Design review of a nanobody against a Mycolicibacter tail assembly chaperone

The target, a tail assembly chaperone from Mycolicibacter or possibly one domain of it: MSDDVTVDRPEFGNYPAGTEVFSAKFDAEDFLDPEFNDGREYPDGAIISIKRGKPIPQAWIIRHAGMDYDLRLKLYLKIFADDDALMAIFDLNDEAYKEFFDAWDEDGGVTPGKSPRSTKPSKRKKRR

The starting nanobody, numbered sequentially along the chain and not by an antibody scheme: QVQLQESGGGLVQPGGSLRLSCAASGDDLSNYQVGWYRQAPGHQRELVAVKRRRREPKYTESVKGRFTISRDNARKMVYLQMNSLKPEDTAVYYCNAEPRLYSGKYPEEYDYWGQGTQVTVSS

Modelled complex:
């Protein structure tokens, strides 16, 4: 075992057998510059896996009412992503990050505009 | 699985235009990086253009400003608009699709290629 071994195509996200997942392949250019990633560098072909998404339960939304949107997003994602996957997801540049989550939402059947990742202020539509 | 079929190649004079088309079957292309490559006799196959979901297209330097890649996911089509054609653009052009986003575990093999279409630019 060696702490210095670097894998050519790292895979992020490890889940119990049988877990439904969503996966994406990214290249080095899809990640932020290392100075923003605590020096982390990524090779071409890195795989990020996250559990399949699903619509947010109303009770969960109520429990976290009033929380800052970014903090709530991080808490939500921890339900679906292990620490290594979450680290890699937040090391993605803006285009890759949006591409990943748009596709993840579509795969999980999440309705646009109801995603916790919506950051547009005018997209908050109430159905109450 | 995706099958790709190119069309639109032909003979054209320098300065002319052609539009290459690539029809996909078997799967939706929205989760793929799509691209065009070309190979001239005696040369290695080279990248011409790629387009990823929600990304600016990328082009090899010799075609920037002259070629435009686009895609129509509803019709499962990928296009290459080639303007201001030069004799140096003469080659067989290949459509390519590489999966980038997957519902499930990452697949092992995934690059898909068309059969190619000949483009000849000559006086």

The site combines a target strand running from Val21 to Phe26 with helices rich in acidic residues, including Glu29, Asp30, Glu95 and Glu99. The binder's CDR3 pairs with the strand, backbone to backbone, while its basic CDR2 faces the acids. Every structure and binding effect here is computed, and none is measured. Each mutant is compared with the parent, meaning the best design up to that point.

The first mutant has asparagine in place of Arg53, a CDR2 residue that forms a salt bridge with target Glu106. Predicted affinity hardly moves. Asn53 only grazes target Glu99, so the bridge appears dispensable, and the starting design remains the parent.

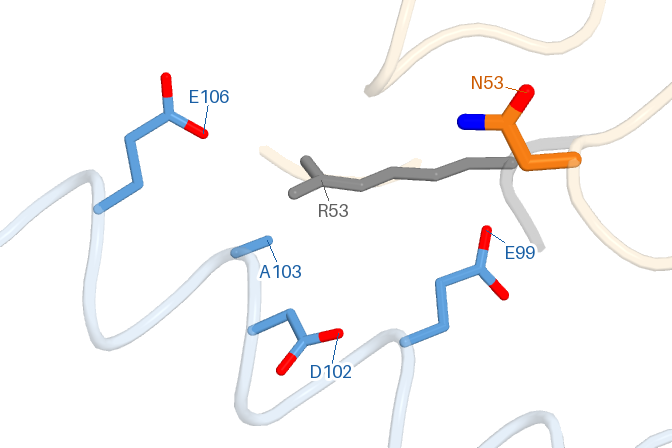
Asparagine in place of Arg53 near target Glu99 and Glu106, with the old side chain gray, the new one orange and target residues blue. Only one of the repeated predictions is pictured each time, with dashes for its possible hydrogen bonds; the text counts only contacts that most of the models share.

Two CDR3 mutations come next: tyrosine in place of Glu98, which pairs with target Lys25, and proline in place of Gly104, whose backbone hydrogen-bonds to target Val21 and Ser23. Predicted affinity falls sharply, and the model finds no reliable binding arrangement. Proline lacks an amide hydrogen and could disrupt the strand pairing, though the missing charge may also matter.

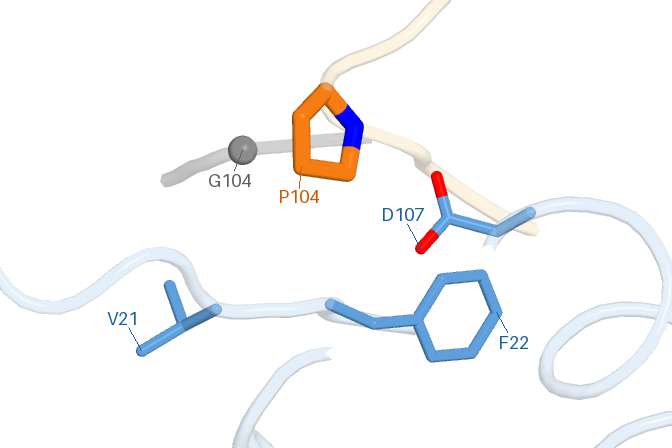
Proline in place of Gly104, with target Val21, Phe22 and Asp107.

Another CDR3 mutant has leucine in place of Pro99, tyrosine in place of Leu101 and threonine in place of Ser103. In the parent, Pro99 brushes target Lys25, Leu101 rests on target Phe22, Glu99 and Ala103, and Ser103 hydrogen-bonds to target Arg52 and Asp107. Computed binding goes up, and this becomes the parent. Tyr101 keeps the leucine's contacts, adds target Ala24 and Phe100, and hydrogen-bonds to target Glu99. Thr103 lies against target Phe22 and Arg52, while Leu99 remains peripheral. Fuller filling of the hydrophobic patch is a plausible reason, but the three mutations share the credit.

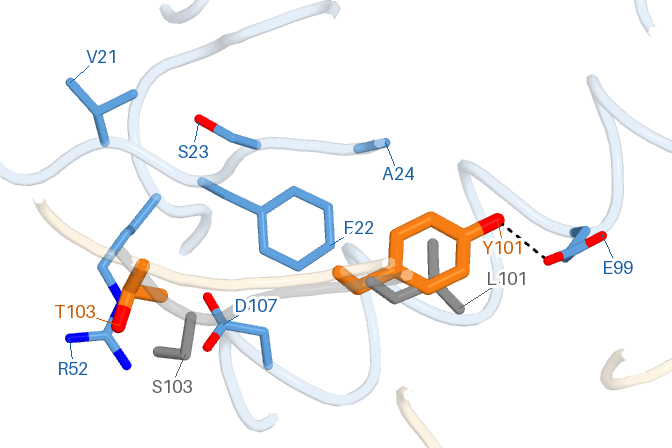
Tyrosine in place of Leu101 and threonine in place of Ser103, with target Phe22, Ala24, Arg52, Glu99 and Asp107.

Phenylalanine in place of Arg55 is combined with arginine in place of Tyr101 and histidine in place of Tyr110. Arg55 bridges target Asp30 and Glu99, Tyr101 fills the patch, and Tyr110 hydrogen-bonds to target Thr6. The combination is predicted to be severely damaging. The binder adopts another pose, with Phe55 in the patch and neither Arg101 nor His110 in steady contact. Exchanging the charged and aromatic positions probably mismatches both with their original surroundings.

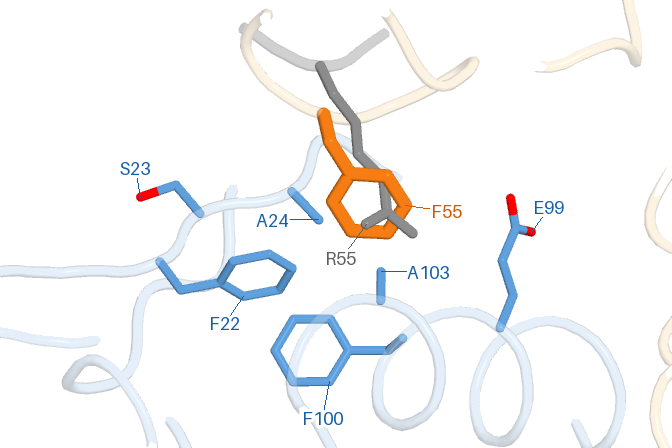
Phenylalanine in place of Arg55, with the binders superimposed beside target Phe22, Ala24 and Phe100.

Glycine in place of Lys58 removes a CDR2 side chain that pairs with target Glu29. The mutation is predicted to be tolerated, and the parent stays. Gly58 makes no lasting contact, which suggests that this salt bridge adds little.

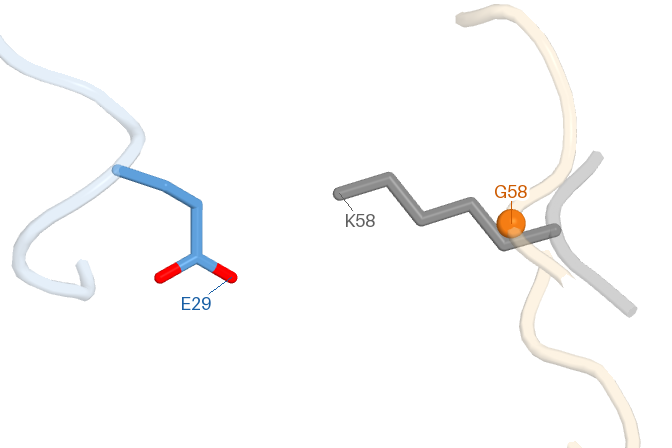
Glycine in place of Lys58, with target Glu29.

With lysine in place of Arg55, the partner of target Asp30 and Glu99, computed binding is about level. Lys55 bridges target Glu29 and Asp30, and the binder's Arg54 settles against target Glu99. The acidic cluster seems able to accommodate either positive side chain. The parent keeps its arginine.

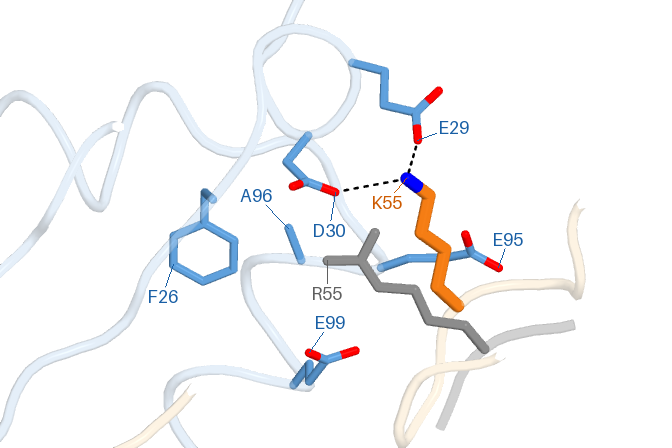
Lysine in place of Arg55, with target Glu29, Asp30 and Glu99.

The next mutant has leucine in place of Arg55, glycine in place of Arg100 and arginine in place of Tyr102. Besides the bridges of Arg55, this involves the strand pairing: Arg100 bonds to the backbone of target Lys25 and bridges target Asp27, and Tyr102 bonds to the backbone of target Ser23. Predicted affinity decreases steeply, with no dependable pose. Lost charge pairs and a floppier CDR3 could both contribute.

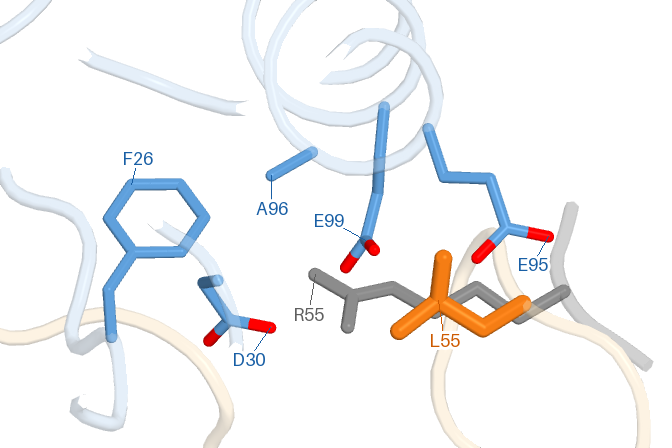
Leucine in place of Arg55, overlaid on the parent's pose near target Asp30, Glu95 and Glu99.

Tyrosine in place of Leu99, which just reaches target Lys25, accompanies threonine in place of Tyr101, the occupant of the patch. Computed binding goes down. Tyr99 is as peripheral as the leucine, while Thr101 touches only target Phe22 and Ala24. A short, branched side chain probably cannot span the gap from strand to helix.

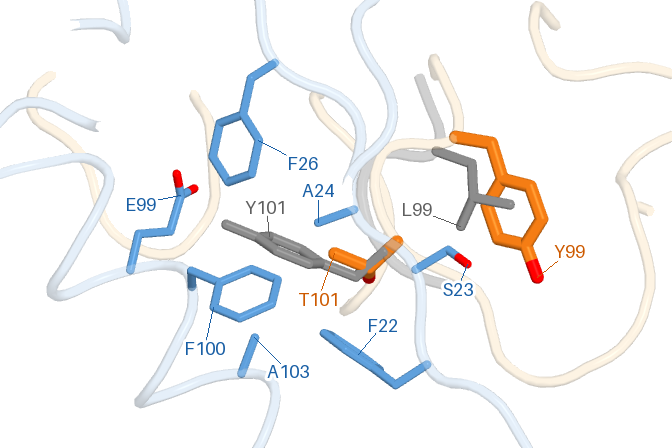
Threonine in place of Tyr101 and tyrosine in place of Leu99, with target Phe22, Ala24 and Phe100.

One mutant carries phenylalanine in place of Ser30 in CDR1, arginine in place of Tyr102 and leucine in place of Thr103. Ser30 skims target Glu106, Tyr102 lies along target Ser23, and Thr103 sits against target Phe22 and Arg52. Predicted affinity falls. Phe30 gains no real contact, and Arg102 keeps the backbone bond but loses the packing against target Ser23. Leu103 lies by target Arg52 and Asp107, charged neighbors that may suit a hydroxyl better, although no mutation is isolated here.

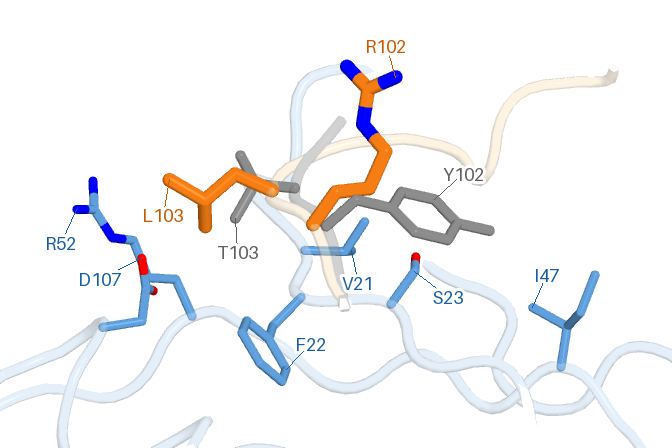
Leucine in place of Thr103 and arginine in place of Tyr102, with target Ser23, Arg52 and Asp107.

Glutamine in place of the binder's Arg52 comes with lysine in place of Arg100 and isoleucine in place of Tyr101. The first of the old residues bridges target Asp30 and Glu99, the second engages target Lys25 and Asp27, and the third covers the patch. Together the mutations are predicted to be damaging. Lys100 preserves most of the arginine's contacts, but Gln52 forms no bridge and Ile101 reaches only target Phe22, making these two the likelier causes.

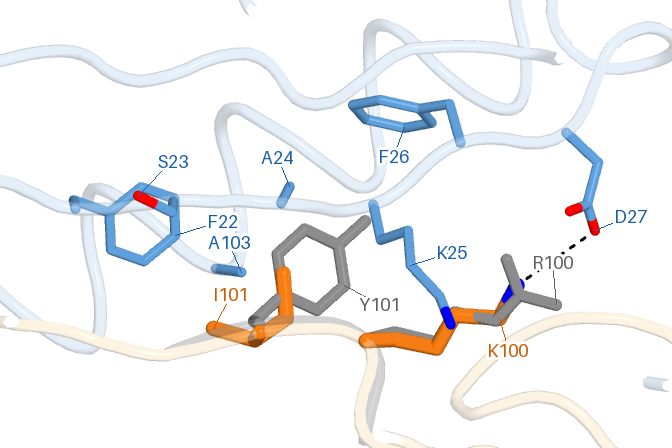
Isoleucine in place of Tyr101 and lysine in place of Arg100, with target Phe22, Lys25 and Asp27.

Arginine in place of Lys58, opposite target Glu29, leaves predicted affinity essentially unchanged. Arg58 forms the same salt bridge. Since glycine does equally well, the position looks permissive, and the parent retains lysine.

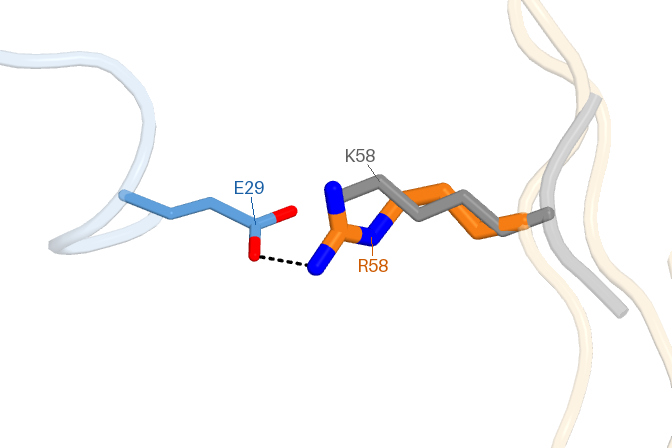
Arginine in place of Lys58, with target Glu29.

Valine in place of Arg55, which bridges target Asp30 and Glu99, is paired with phenylalanine in place of Tyr101, whose ring fills the patch and whose hydroxyl can bond to target Glu99. Computed binding goes down a long way, and no trustworthy pose emerges. Phenylalanine keeps the ring, so suspicion falls more on the charge lost at 55, though the hydroxyl is not tested separately.

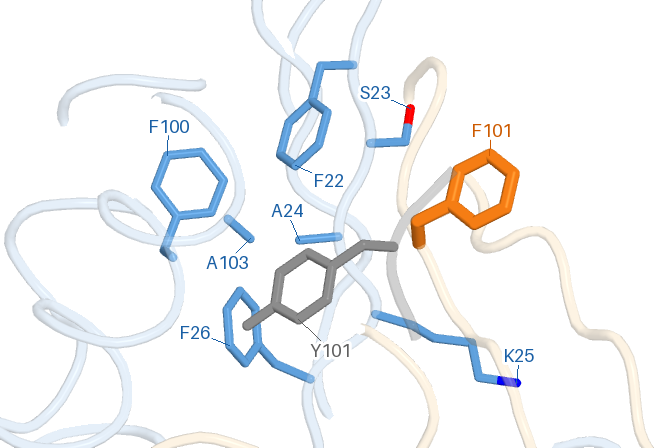
Phenylalanine in place of Tyr101, overlaid on the parent's pose near target Phe22, Ala24 and Phe100.

A further mutant has isoleucine in place of Arg55, glycine in place of Tyr101 and serine in place of Gly104. These positions contact the acidic cluster, the patch and the backbone of target Val21, respectively. Predicted affinity falls heavily, and the binder cannot be placed with confidence. With charge, packing and loop geometry all altered, the cause cannot be narrowed down.

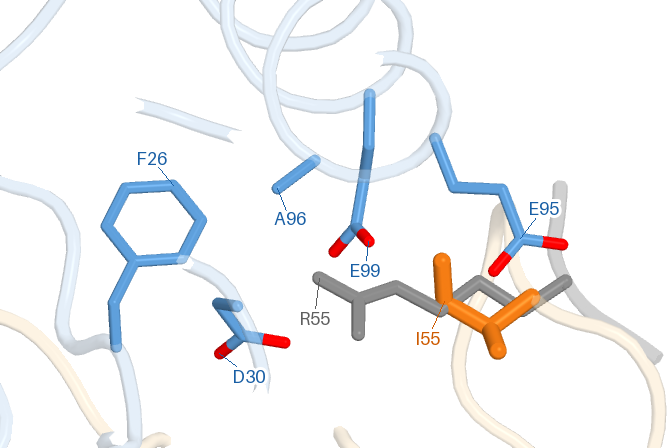
Isoleucine in place of Arg55, overlaid on the parent's pose near target Asp30, Glu95 and Glu99.

Histidine in place of Tyr101 changes only the ring that touches target Phe22, Ala24, Glu99, Phe100 and Ala103. This is predicted to be advantageous, and the mutant becomes the parent. His101 keeps that packing except for target Phe100, and loses the hydrogen bond. Nearby, the binder's Thr103 gains a hydrogen bond to target Asp107, Gly104 to target Ser23, and Lys105 to the backbone of target Gly13. The smaller ring may let the rest of the loop seat better.

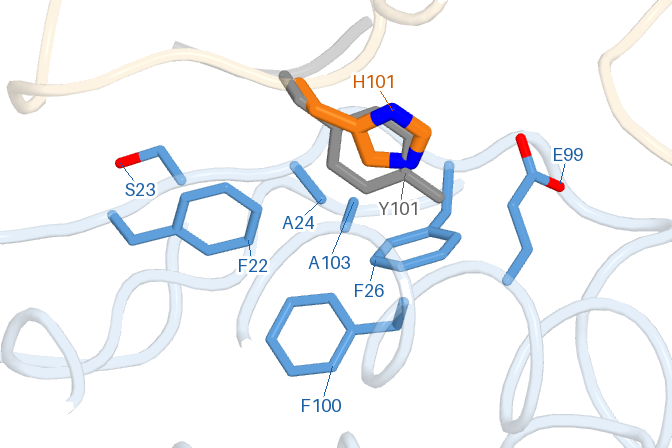
Histidine in place of Tyr101, with target Phe22, Ala24, Glu99 and Ala103.

Asparagine in place of Arg54 is tried with proline in place of Lys105. Arg54 bridges target Asp102 but lies close to the like charge of target Lys98, and Lys105 bonds to target Gly13. Predicted affinity decreases. Asn54 hydrogen-bonds to target Asp102, Pro105 has no steady contact, and the binder's Gly104 loses its bond to target Ser23. Proline may distort the loop, though the weaker pairing at 54 could also count.

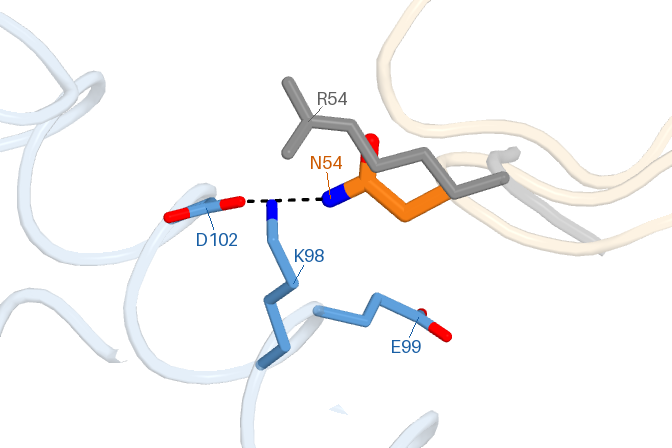
Asparagine in place of Arg54, with target Lys98 and Asp102.

Serine in place of Asp28, a CDR1 residue with no steady target contact, joins glycine in place of Arg53, the partner of target Glu106. Predicted affinity rises, and both mutations are carried forward. Neither new residue holds on to the target. The binder's Arg55 gains a bridge to target Glu95, while Arg54 loses its bridge to target Asp102. The contacts do not clearly explain the gain, though a more flexible CDR2 or one less acid near an acidic target might.

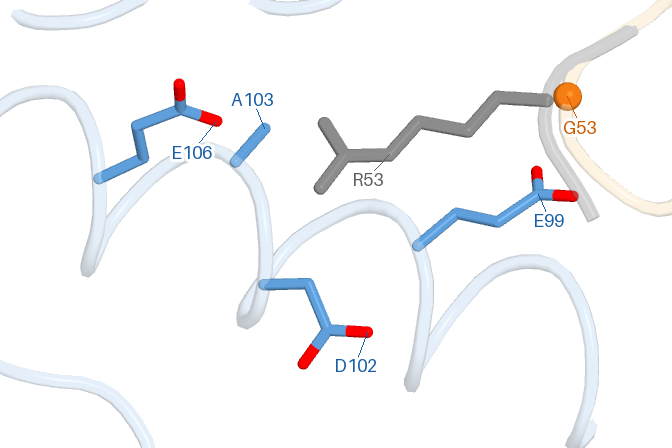
Glycine in place of Arg53, with target Asp102 and Glu106.

Tyrosine in place of His101, now against target Phe22, Ala24 and Ala103, is combined with threonine in place of Tyr102, which lies along target Ser23. The pair is predicted to be tolerated, with no clear gain, so the parent stands. Tyr101 additionally reaches target Phe26, Glu99 and Phe100, and Thr102 keeps the backbone bond. Elsewhere the binder loses hydrogen bonds to target Glu11 and Gly13, which may offset the broader packing.

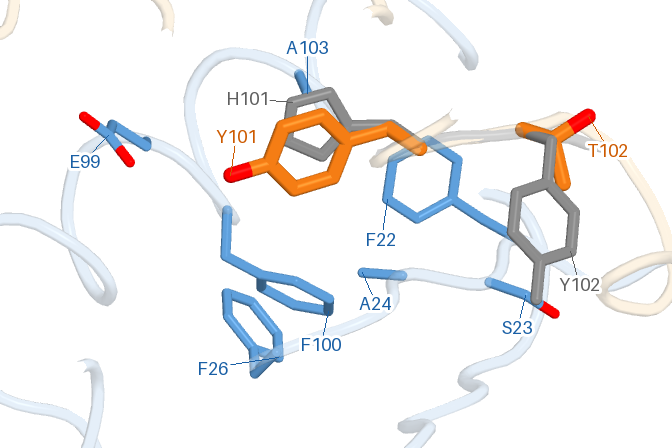
Tyrosine in place of His101 and threonine in place of Tyr102, with target Phe22, Ser23, Phe26 and Phe100.

Methionine in place of the binder's Arg52, which bridges target Asp30, comes with tyrosine in place of Gly104, which bonds to target Val21 and Ser23. Computed binding goes down drastically. Met52 leans on target Glu99 with no charge to offer, and Tyr104 lacks the glycine's backbone bonds. Weakening the hold on both the acids and the strand probably explains the size of the loss.

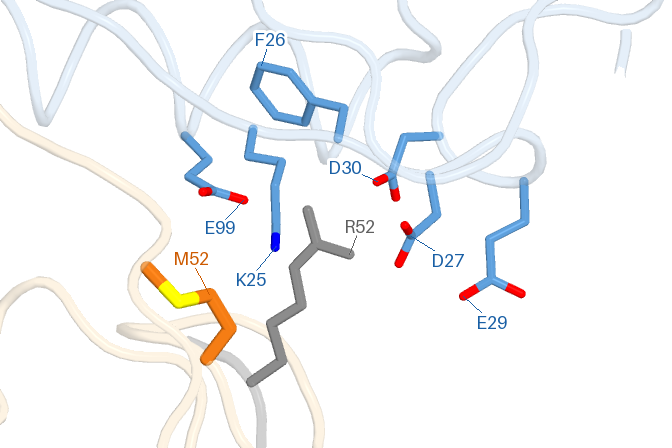
Methionine in place of the binder's Arg52, with target Asp27, Asp30 and Glu99.

The best design overall carries Ser28, Gly53, Leu99, His101 and Thr103. Its predicted affinity is far above that of the start, and its interface is modelled with confidence.

Its sequence is: QVQLQESGGGLVQPGGSLRLSCAASGDSLSNYQVGWYRQAPGHQRELVAVKRGRREPKYTESVKGRFTISRDNARKMVYLQMNSLKPEDTAVYYCNAELRHYTGKYPEEYDYWGQGTQVTVSS

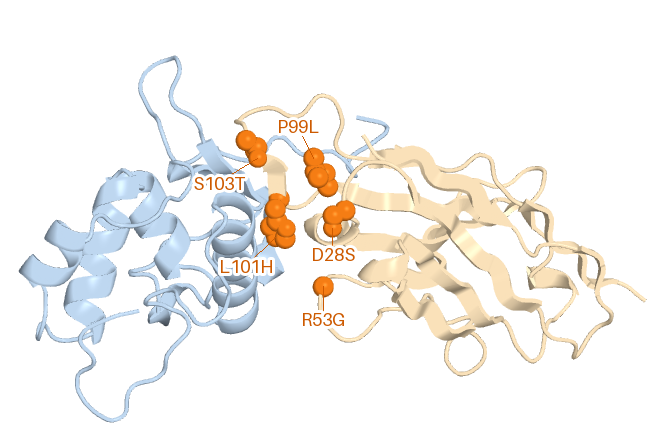
The whole final complex, with the target pale blue, the binder pale orange and the side chains that differ from the start as orange spheres.

The predictions favor a CDR3 that pairs with the target strand through the backbones of binder positions 100, 102 and 104, with a basic side chain at 100 for target Asp27. Position 101 does best with a ring against target Phe22, Ala24 and Ala103, and histidine beats tyrosine when compared alone. The best design also has a small hydroxyl side chain at 103, between target Arg52 and Asp107, and keeps Glu98 opposite target Lys25. In CDR2, the predictions favor positive charge at 52 and 55, facing target Asp30 and its acidic neighbors, while the salt bridges from 53 and 58 appear optional.

The changes to avoid are hydrophobic residues at 55, uncharged ones at 52, small or branched ones at 101, replacement of Gly104, and proline at 104 or 105. Each appears only alongside other mutations, so these cautions are inferred from combinations that lower predicted affinity.